# Designing a minibinder against a phage antirepressor KilAC domain

A lone arginine marks the site examined here on a phage antirepressor KilAC domain-containing protein from Eubacteriales. The site also includes an isoleucine-bearing loop and a C-terminal helix rich in leucine and glutamate.

Target sequence: MNQIASSKNSLLVREVAKVISKSNGIIIGEKRLYEKLRVWGLVFKNSTEPKQFAVEKGYLETVEGTRETSTGVFTYRTTRVTGKGQEYILKRLLKEEEEQLSMLS

Starting binder, 76 residues: QSEEQAKEFQKLYEELEKKYGIGQPLAAAQAIFRLIDKNPEKALEFLEEFEKEYPEEGYAKLIKFLKKIAEEKIAQ

Predicted structure:
């Protein structure tokens, strides 16, 4: 069974970085993965907010949560990576590796 | 590649990242590391080019590590 198949199985960007690192031997943490997402045009440059393209393609989604504070209950928005987005990210990272190797020759 | 090799590579990678910052040398080194299992002979070719392109002493330990595991893979 595919471990990443639907938006029900979406992950935080930090979690995607851990999965990719563990299963593929690619060294990438949350900070560097967000930098990739920004360079690829999936996330706004000074933000964790998905761009419309990423949402329309089904790669990223925003999930609302709530938290209690001293002044009330507030909502917050969290970026998650869909199963389709996880597959896209892995494929693109692997393609970039091939490109890096070609630059040395 | 073993988990032990991956942990050692990550340690060397992070040391160099802290010292020199993110850049093309570390991206290339990661790509070479992942290539070793598929094509260790080609990985050695890329390491020769890497060494020419980045002759800095700071990369010597990383280059030696990658050459060692590529040579071990070829010998299998």
């Amino acid at each position: 069974m595919n471990q990443i198949a639907s938006s029900k199985n979406s992950l935080l960007v930090r979690e995607v970085a851990k999965v990719i690192s563990k299963s593929n031997g690619i060294i990438i943490g949350e900070k560097r993965l967000y930098e990739k997402l920004r360079v690829w045009g999936l996330v706004f440059k000074n933000s964790t907010e998905p761009k419309q393209f990423a949402v329309e393609k089904g790669y990223l989604e925003t999930v609302e949560g709530t938290r209690e504070t001293s002044t009330g209950v507030f909502t917050y928005r969290t970026t998650r990576v869909t199963g389709k987005g996880q597959e896209y990210i892995l494929k693109r990272l692997l393609k970039e590796e091939e490109e890096q190797l070609s630059m040395l020759s | 590649q073993s988990e032990e090799q991956a942990k050692e590579f990550q340690k060397l990678y992070e040391e160099l990242e802290k010292k020199y910052g993110i850049g093309q040398p570390l991206a290339a080194a990661q790509a070479i590391f992942r290539l070793i299992d598929k094509n260790p002979e080609k990985a050695l070719e890329f390491l020769e080019e890497f060494e020419k392109e980045y002759p800095e002493e700071g990369y010597a330990k990383l280059i030696k590590f990658l050459k060692k595991i590529a040579e071990e893979k070829i010998a299998q």

The binder's first helix lay against target Ile27 and Arg32, its second spanned the loop and the C-terminal helix, and its third covered target Leu101 and Leu104. Each design changed the binder's parent sequence, meaning the best one so far. All structures and outcomes here are computational predictions, and real binding may differ.

## Gln30Asn

Gln30, in helix 2, lay against target Ile26 and Ile27 and hydrogen-bonded to the latter's backbone. Asparagine was disfavored by the calculation, and no reliable binding arrangement emerged. The shorter amide may have reached the loop poorly in this setting.

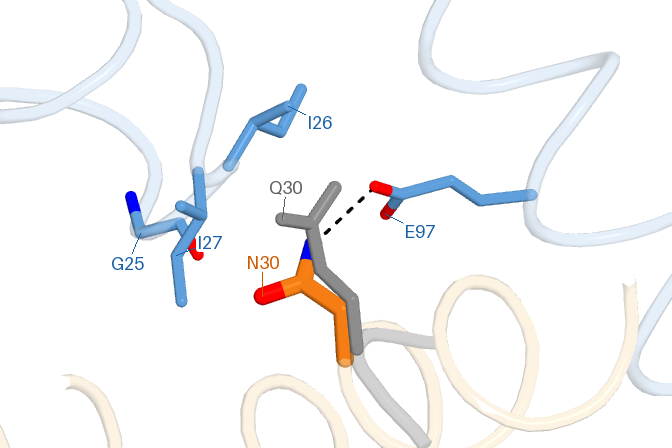
Gln30Asn near target Ile26 and Ile27, with the old side chain gray, the new one orange and target residues blue. Dashes in these pictures mark polar contacts in a single prediction; the discussion ignores those that don't recur across predictions.

## Ala27Ile

Binder Ala27, in helix 2, touched target Gln100. With isoleucine, predicted affinity increased, and this became the parent sequence. The larger side chain also reached target Glu96 and Glu97, probably covering their nonpolar stems, while binder Gln24 picked up a contact with target Gln100.

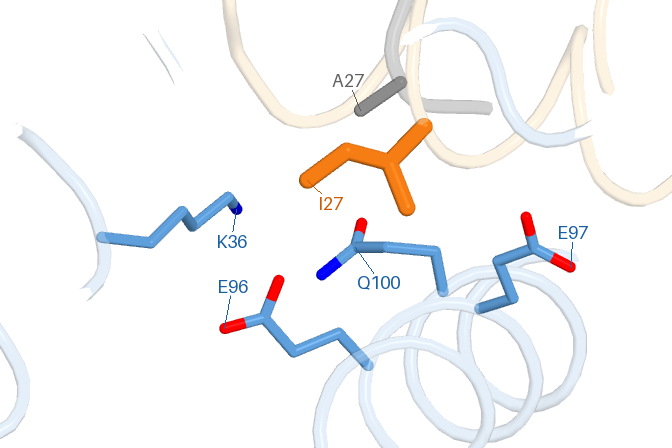
Ala27Ile with target Glu96, Glu97 and Gln100.

## Ile22Pro

Ile22, in the loop between helices 1 and 2, rested on target Arg32. Proline was predicted to be very damaging, leaving the binder's placement uncertain. Its rigid ring may have suited this version of the loop poorly.

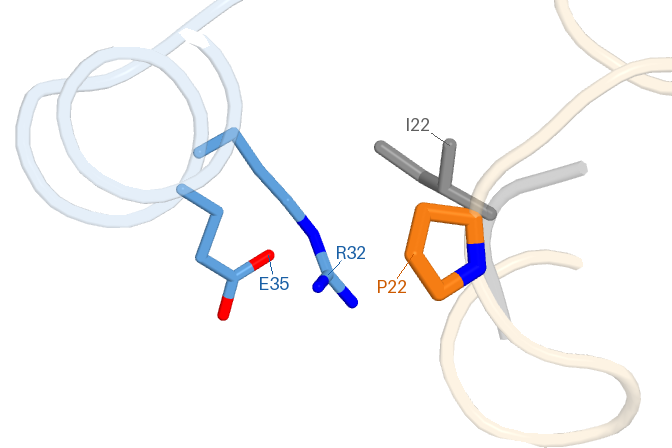
Ile22Pro overlaid on the parent complex, near target Arg32.

## Glu17Arg

Glu17, in helix 1, lay against target Arg32 and formed a salt bridge with it. The arginine design was far inferior by the score and had no dependable pose. Reversing the charge presumably turned attraction into repulsion.

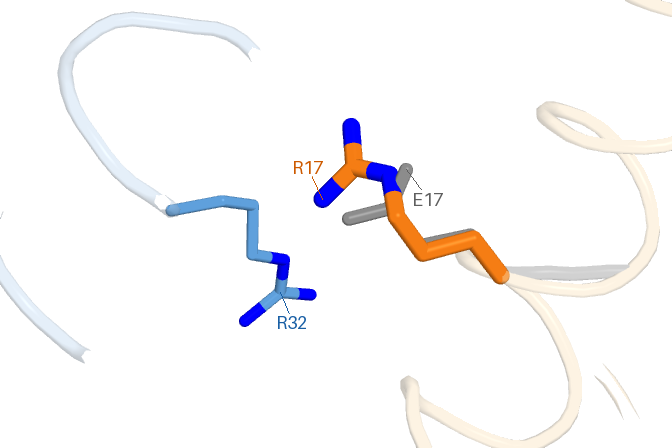
Glu17Arg overlaid on the parent complex, beside target Arg32.

## Phe9Asn

Phe9, also in helix 1, packed against target Ile27. Predicted affinity decreased sharply with asparagine, and the complex could not be modelled convincingly. A small polar amide is probably a poor cover for that hydrophobic side chain.

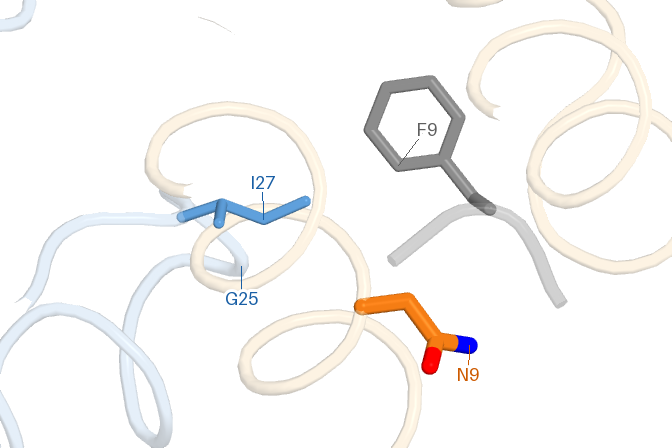
Phe9Asn overlaid on the parent complex, near target Ile27.

## Ile27Trp + Ala31Tyr + Phe50Asp

Binder Ile27 touched target Glu96, Glu97 and Gln100, Ala31 met target Glu97 and Leu101, and Phe50 in helix 3 rested on target Leu104. The combination was strongly disfavored, with no trustworthy pose. Crowding by the new rings or a charge beside leucine could each be responsible.

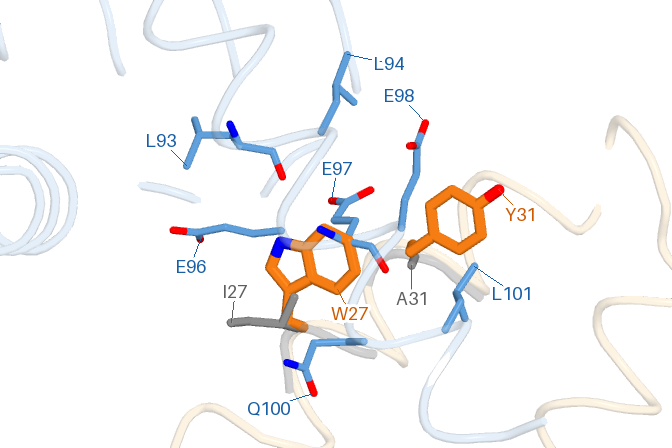
Ile27Trp and Ala31Tyr overlaid on the parent complex, near target Glu97, Gln100 and Leu101.

## Pro25Ala + Ile27Ala + Ile69Leu

Of these binder residues, only Ile27 steadily touched the target, at Glu96, Glu97 and Gln100. The design was inferior by the score. Ala27 reached only Gln100, and although binder Tyr13 gained a hydrogen bond to target Arg32, packing by binder Glu17 and Gln24 was lost. Undoing the earlier gain at position 27 is a plausible cause, though it was not isolated.

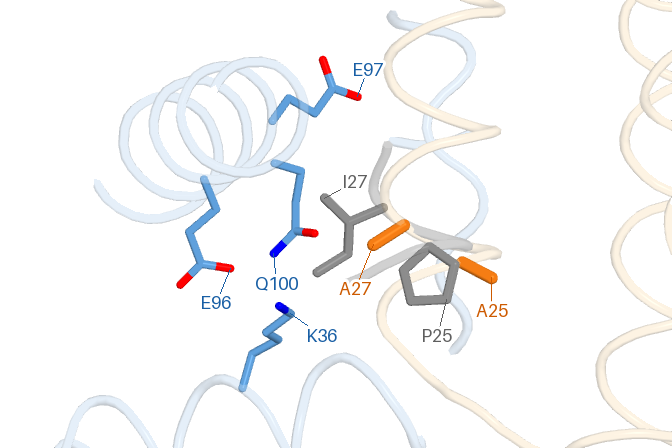
Ile27Ala and Pro25Ala with target Glu96, Glu97 and Gln100.

## Gln24Leu + Ala31Val + Phe46Leu

Binder Gln24 contacted target Gln100, Ala31 met target Glu97 and Leu101, and Phe46 in helix 3 covered target Leu101 and Leu104. Predicted affinity fell steeply, and the binder found no convincing position. Extra bulk at 31 or reduced coverage at 46 may have disturbed the fit.

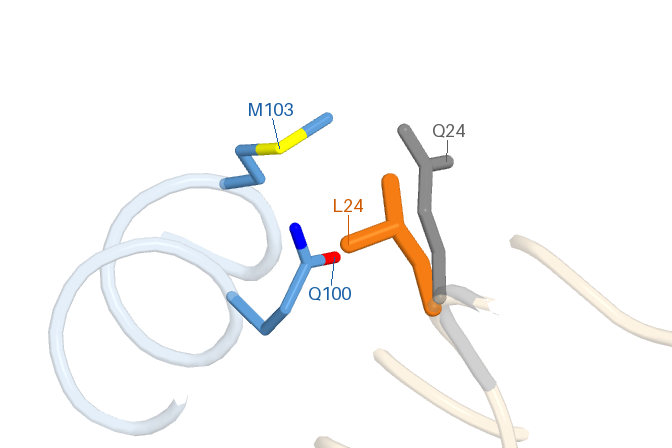
Gln24Leu overlaid on the parent complex, near target Gln100 and Met103.

## Arg34Tyr

Arg34, in helix 2, hydrogen-bonded to the backbone of target Asn24 and formed a salt bridge with target Glu97. Tyrosine was predicted to be highly damaging, and the pose became unreliable. A neutral ring probably cannot link the loop and helix as a long, charged arginine can.

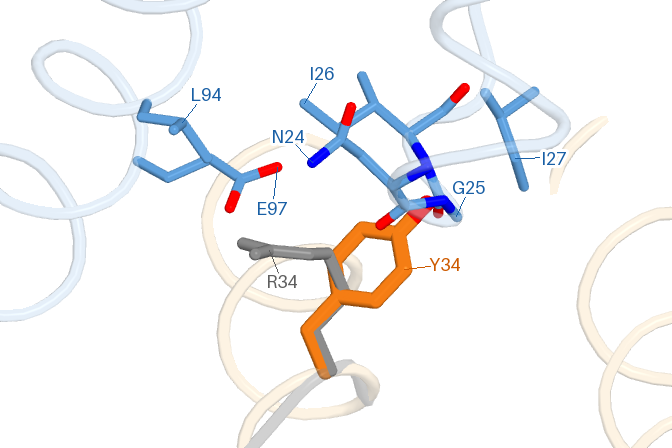
Arg34Tyr overlaid on the parent complex, near target Asn24 and Glu97.

## Gln24Pro

Binder Gln24, near the start of helix 2, lay against target Gln100. Proline was favored by the calculation and joined the parent sequence. The contact stayed the same and so does not explain the gain, but proline often suits a helix's first turn and may have steadied it.

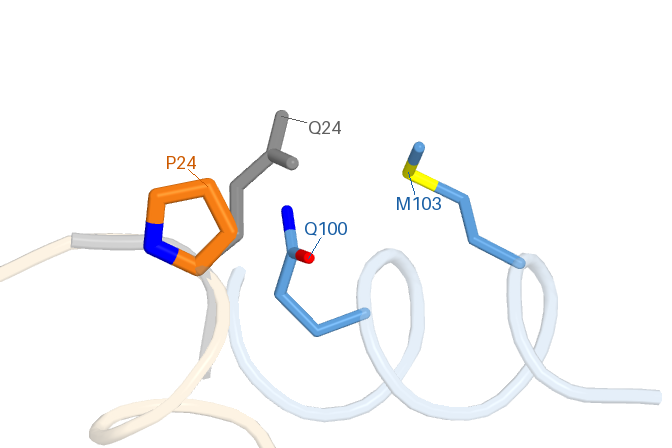
Gln24Pro with target Gln100 and Met103.

## Pro24Ile + Ala31His + Glu49Pro

Binder Pro24 touched target Gln100, Ala31 met target Glu97 and Leu101, and Glu49 lay on target Leu104. This design proved far inferior by the score and gave no credible complex. Histidine may have crowded the interface, or proline may have distorted helix 3.

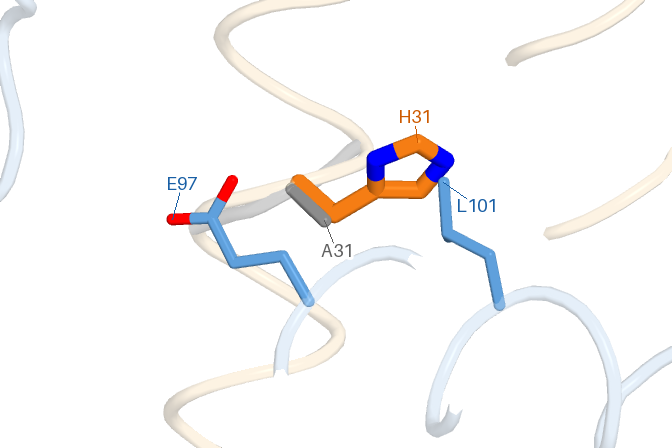
Ala31His overlaid on the parent complex, near target Glu97 and Leu101.

## Glu53Lys

Glu53, in helix 3, packed against target Leu104. Lysine was heavily disfavored, and the binder's position was left in doubt. Both side chains have nonpolar stems, so that contact offers no clear explanation.

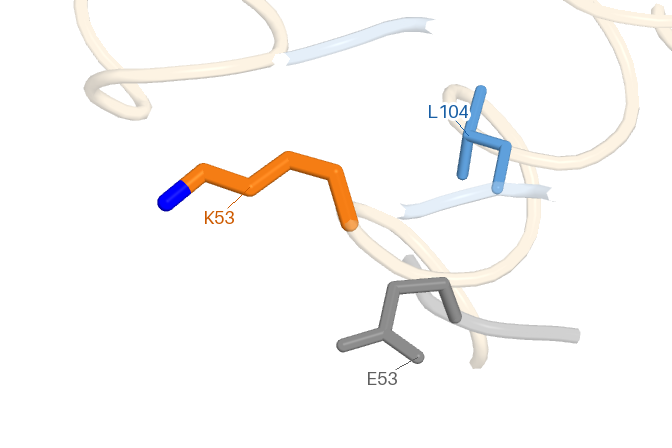
Glu53Lys overlaid on the parent complex, beside target Leu104.

## Tyr13Val

Tyr13, in helix 1, leaned on target Ile27. With valine, predicted affinity decreased. Position 13 lost steady contact and the binder shifted, giving up Gln30's hydrogen bond to the target loop and the packing of Pro24 and Glu53. Valine was probably too short to brace this side.

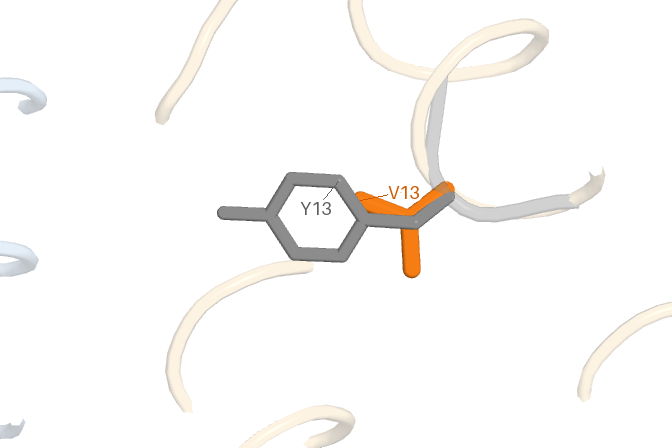
Tyr13Val with the parent binder overlaid on the new pose, and no target residue close enough to draw.

## Ile22Pro + Gln30Asn + Glu53Lys

Binder Ile22 rested on target Arg32, and Glu53 on target Leu104. Gln30 touched target Ile26 and hydrogen-bonded to target Glu97 and the Ile27 backbone. Together, the substitutions were predicted to be advantageous and formed the new parent sequence.

Pro22 kept the Arg32 contact, and Asn30 hydrogen-bonded to the backbone of target Gly25 and Ile27. Lys53 still touched Leu104 and added a hydrogen bond to the target Met103 backbone, while binder Arg34 settled against Gly25. These backbone bonds may have helped, but no single substitution can take the credit. Each had been disfavored alone, Glu53Lys on this very parent, so their effects appear to depend on context.

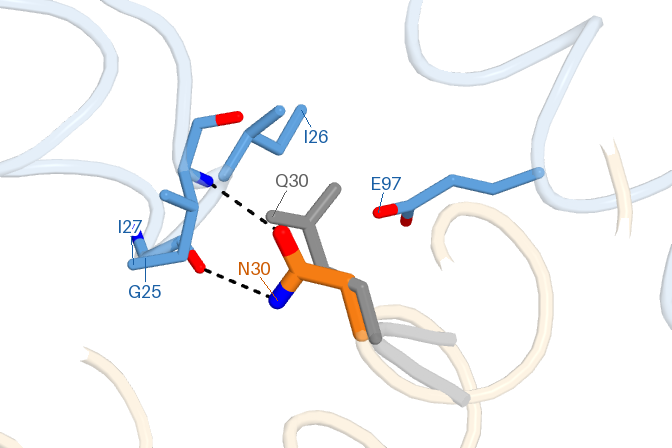
Gln30Asn with target Gly25, Ile26, Ile27 and Glu97.

## Ala31Lys

Ala31, midway along helix 2, sat against target Glu97 and Leu101. Lysine was predicted to be severely damaging, and no reliable pose remained. Despite the nearby negative charge, there was probably too little room for it.

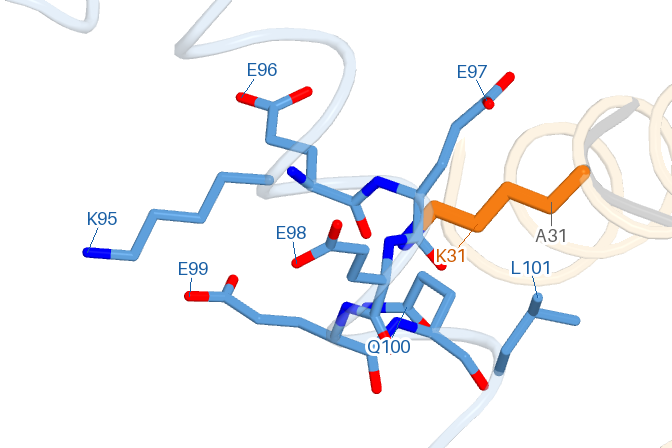
Ala31Lys overlaid on the parent complex, near target Glu97 and Leu101.

## Glu17Asp + Ile27Val + Asn30Ser

Binder Glu17 packed and paired with target Arg32, Ile27 touched target Glu97 and Gln100, and Asn30 bonded to the target loop's backbone. Predicted affinity dropped greatly. Asp17 kept the salt bridge but lost the packing, Val27 kept its partners, and Ser30 traded the loop for a hydrogen bond to Glu97. Shortening all three probably loosened the interface.

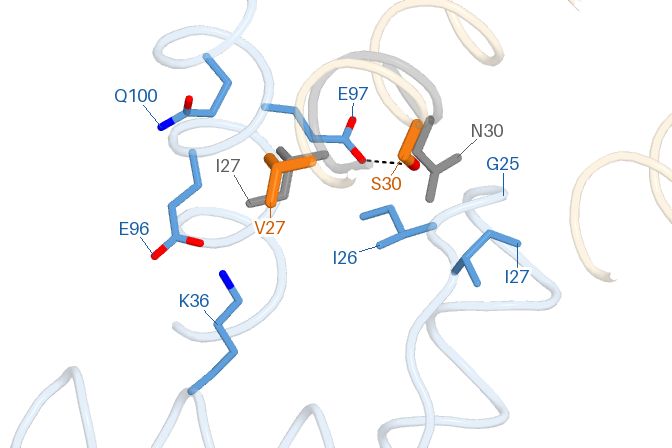
Ile27Val and Asn30Ser with target Gly25, Ile27, Glu97 and Gln100.

## Ala31Val

Binder Ala31 still met target Glu97 and Leu101. Valine, now tried alone, was far inferior by the score and yielded no dependable complex. Even this modest enlargement seemed too much, and valine's branched shape also suits helices less well.

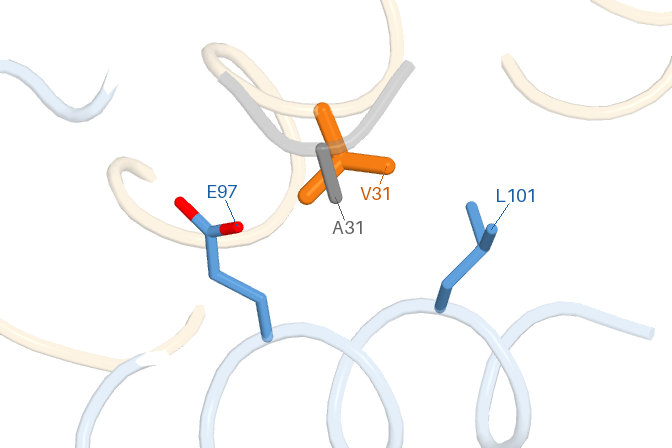
Ala31Val overlaid on the parent complex, beside target Glu97 and Leu101.

## Pro24Glu + Ala29Phe + Asn30Ile

Binder Pro24 touched target Gln100, Ala29 had no steady target contact, and Asn30 bonded to the backbone of target Gly25 and Ile27. The calculation strongly disfavored the set and could not place it with confidence. Isoleucine's side chain cannot form hydrogen bonds, though the other substitutions may also have contributed.

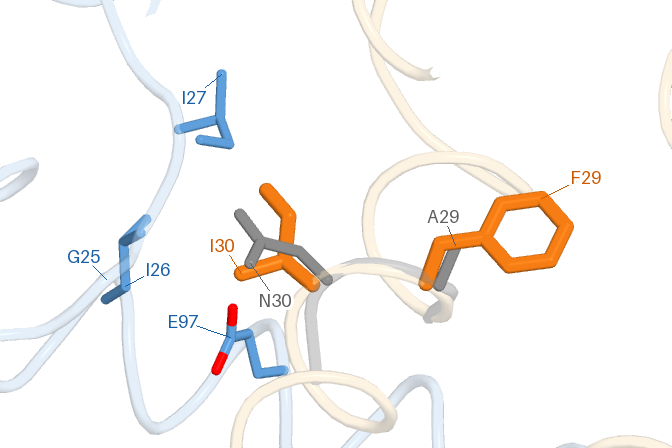
Asn30Ile and Ala29Phe overlaid on the parent complex, near target Gly25, Ile26 and Ile27.

## Ala31Arg

Arginine replaced the binder's methyl group facing target Glu97 and Leu101. Predicted affinity decreased drastically, with no convincing pose. As with lysine and valine, lack of space is the likely reason.

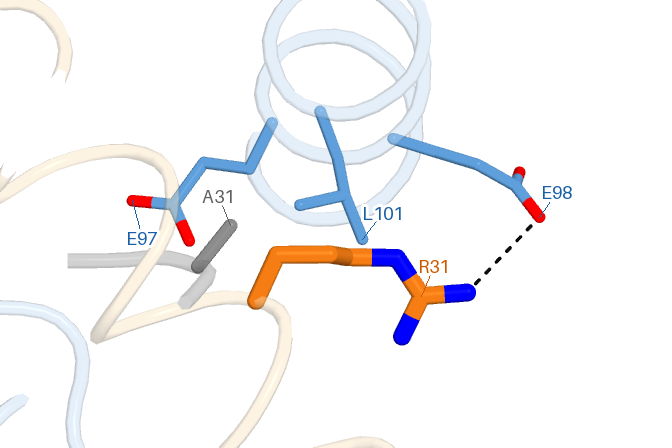
Ala31Arg overlaid on the parent complex, near target Glu97, Glu98 and Leu101.

## What this target wants from a binder

The best design carried Ile22Pro + Gln24Pro + Ala27Ile + Gln30Asn + Glu53Lys. It was far superior to the start by the score, with a confidently modelled interface.

Final binder: QSEEQAKEFQKLYEELEKKYGPGPPLIAANAIFRLIDKNPEKALEFLEEFEKKYPEEGYAKLIKFLKKIAEEKIAQ

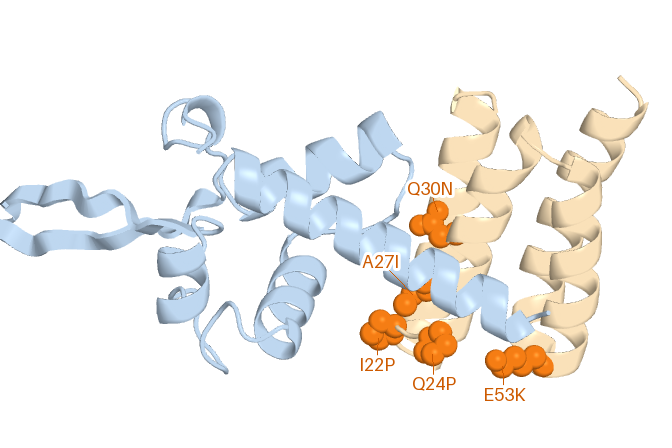
The final complex, with the target pale blue, the binder pale orange and side chains that differ from the start as orange spheres.

On helix 1, the predictions favor aromatic residues at binder positions 9 and 13 against target Ile27, and glutamate at 17 opposite target Arg32. On helix 2, they favor proline at 24 and isoleucine at 27 against target Gln100, a small alanine at 31, and arginine at 34 linking the target loop to Glu97. Binder Phe46 and Phe50 cover the C-terminal leucines, although neither was varied alone. Pro22, Asn30 and Lys53 were favored only as a set, with the latter two hydrogen-bonding to the target backbone.

The predictions argue against a positive charge at 17, small replacements for the helix 1 aromatics, loss of Arg34, and anything larger than alanine at 31.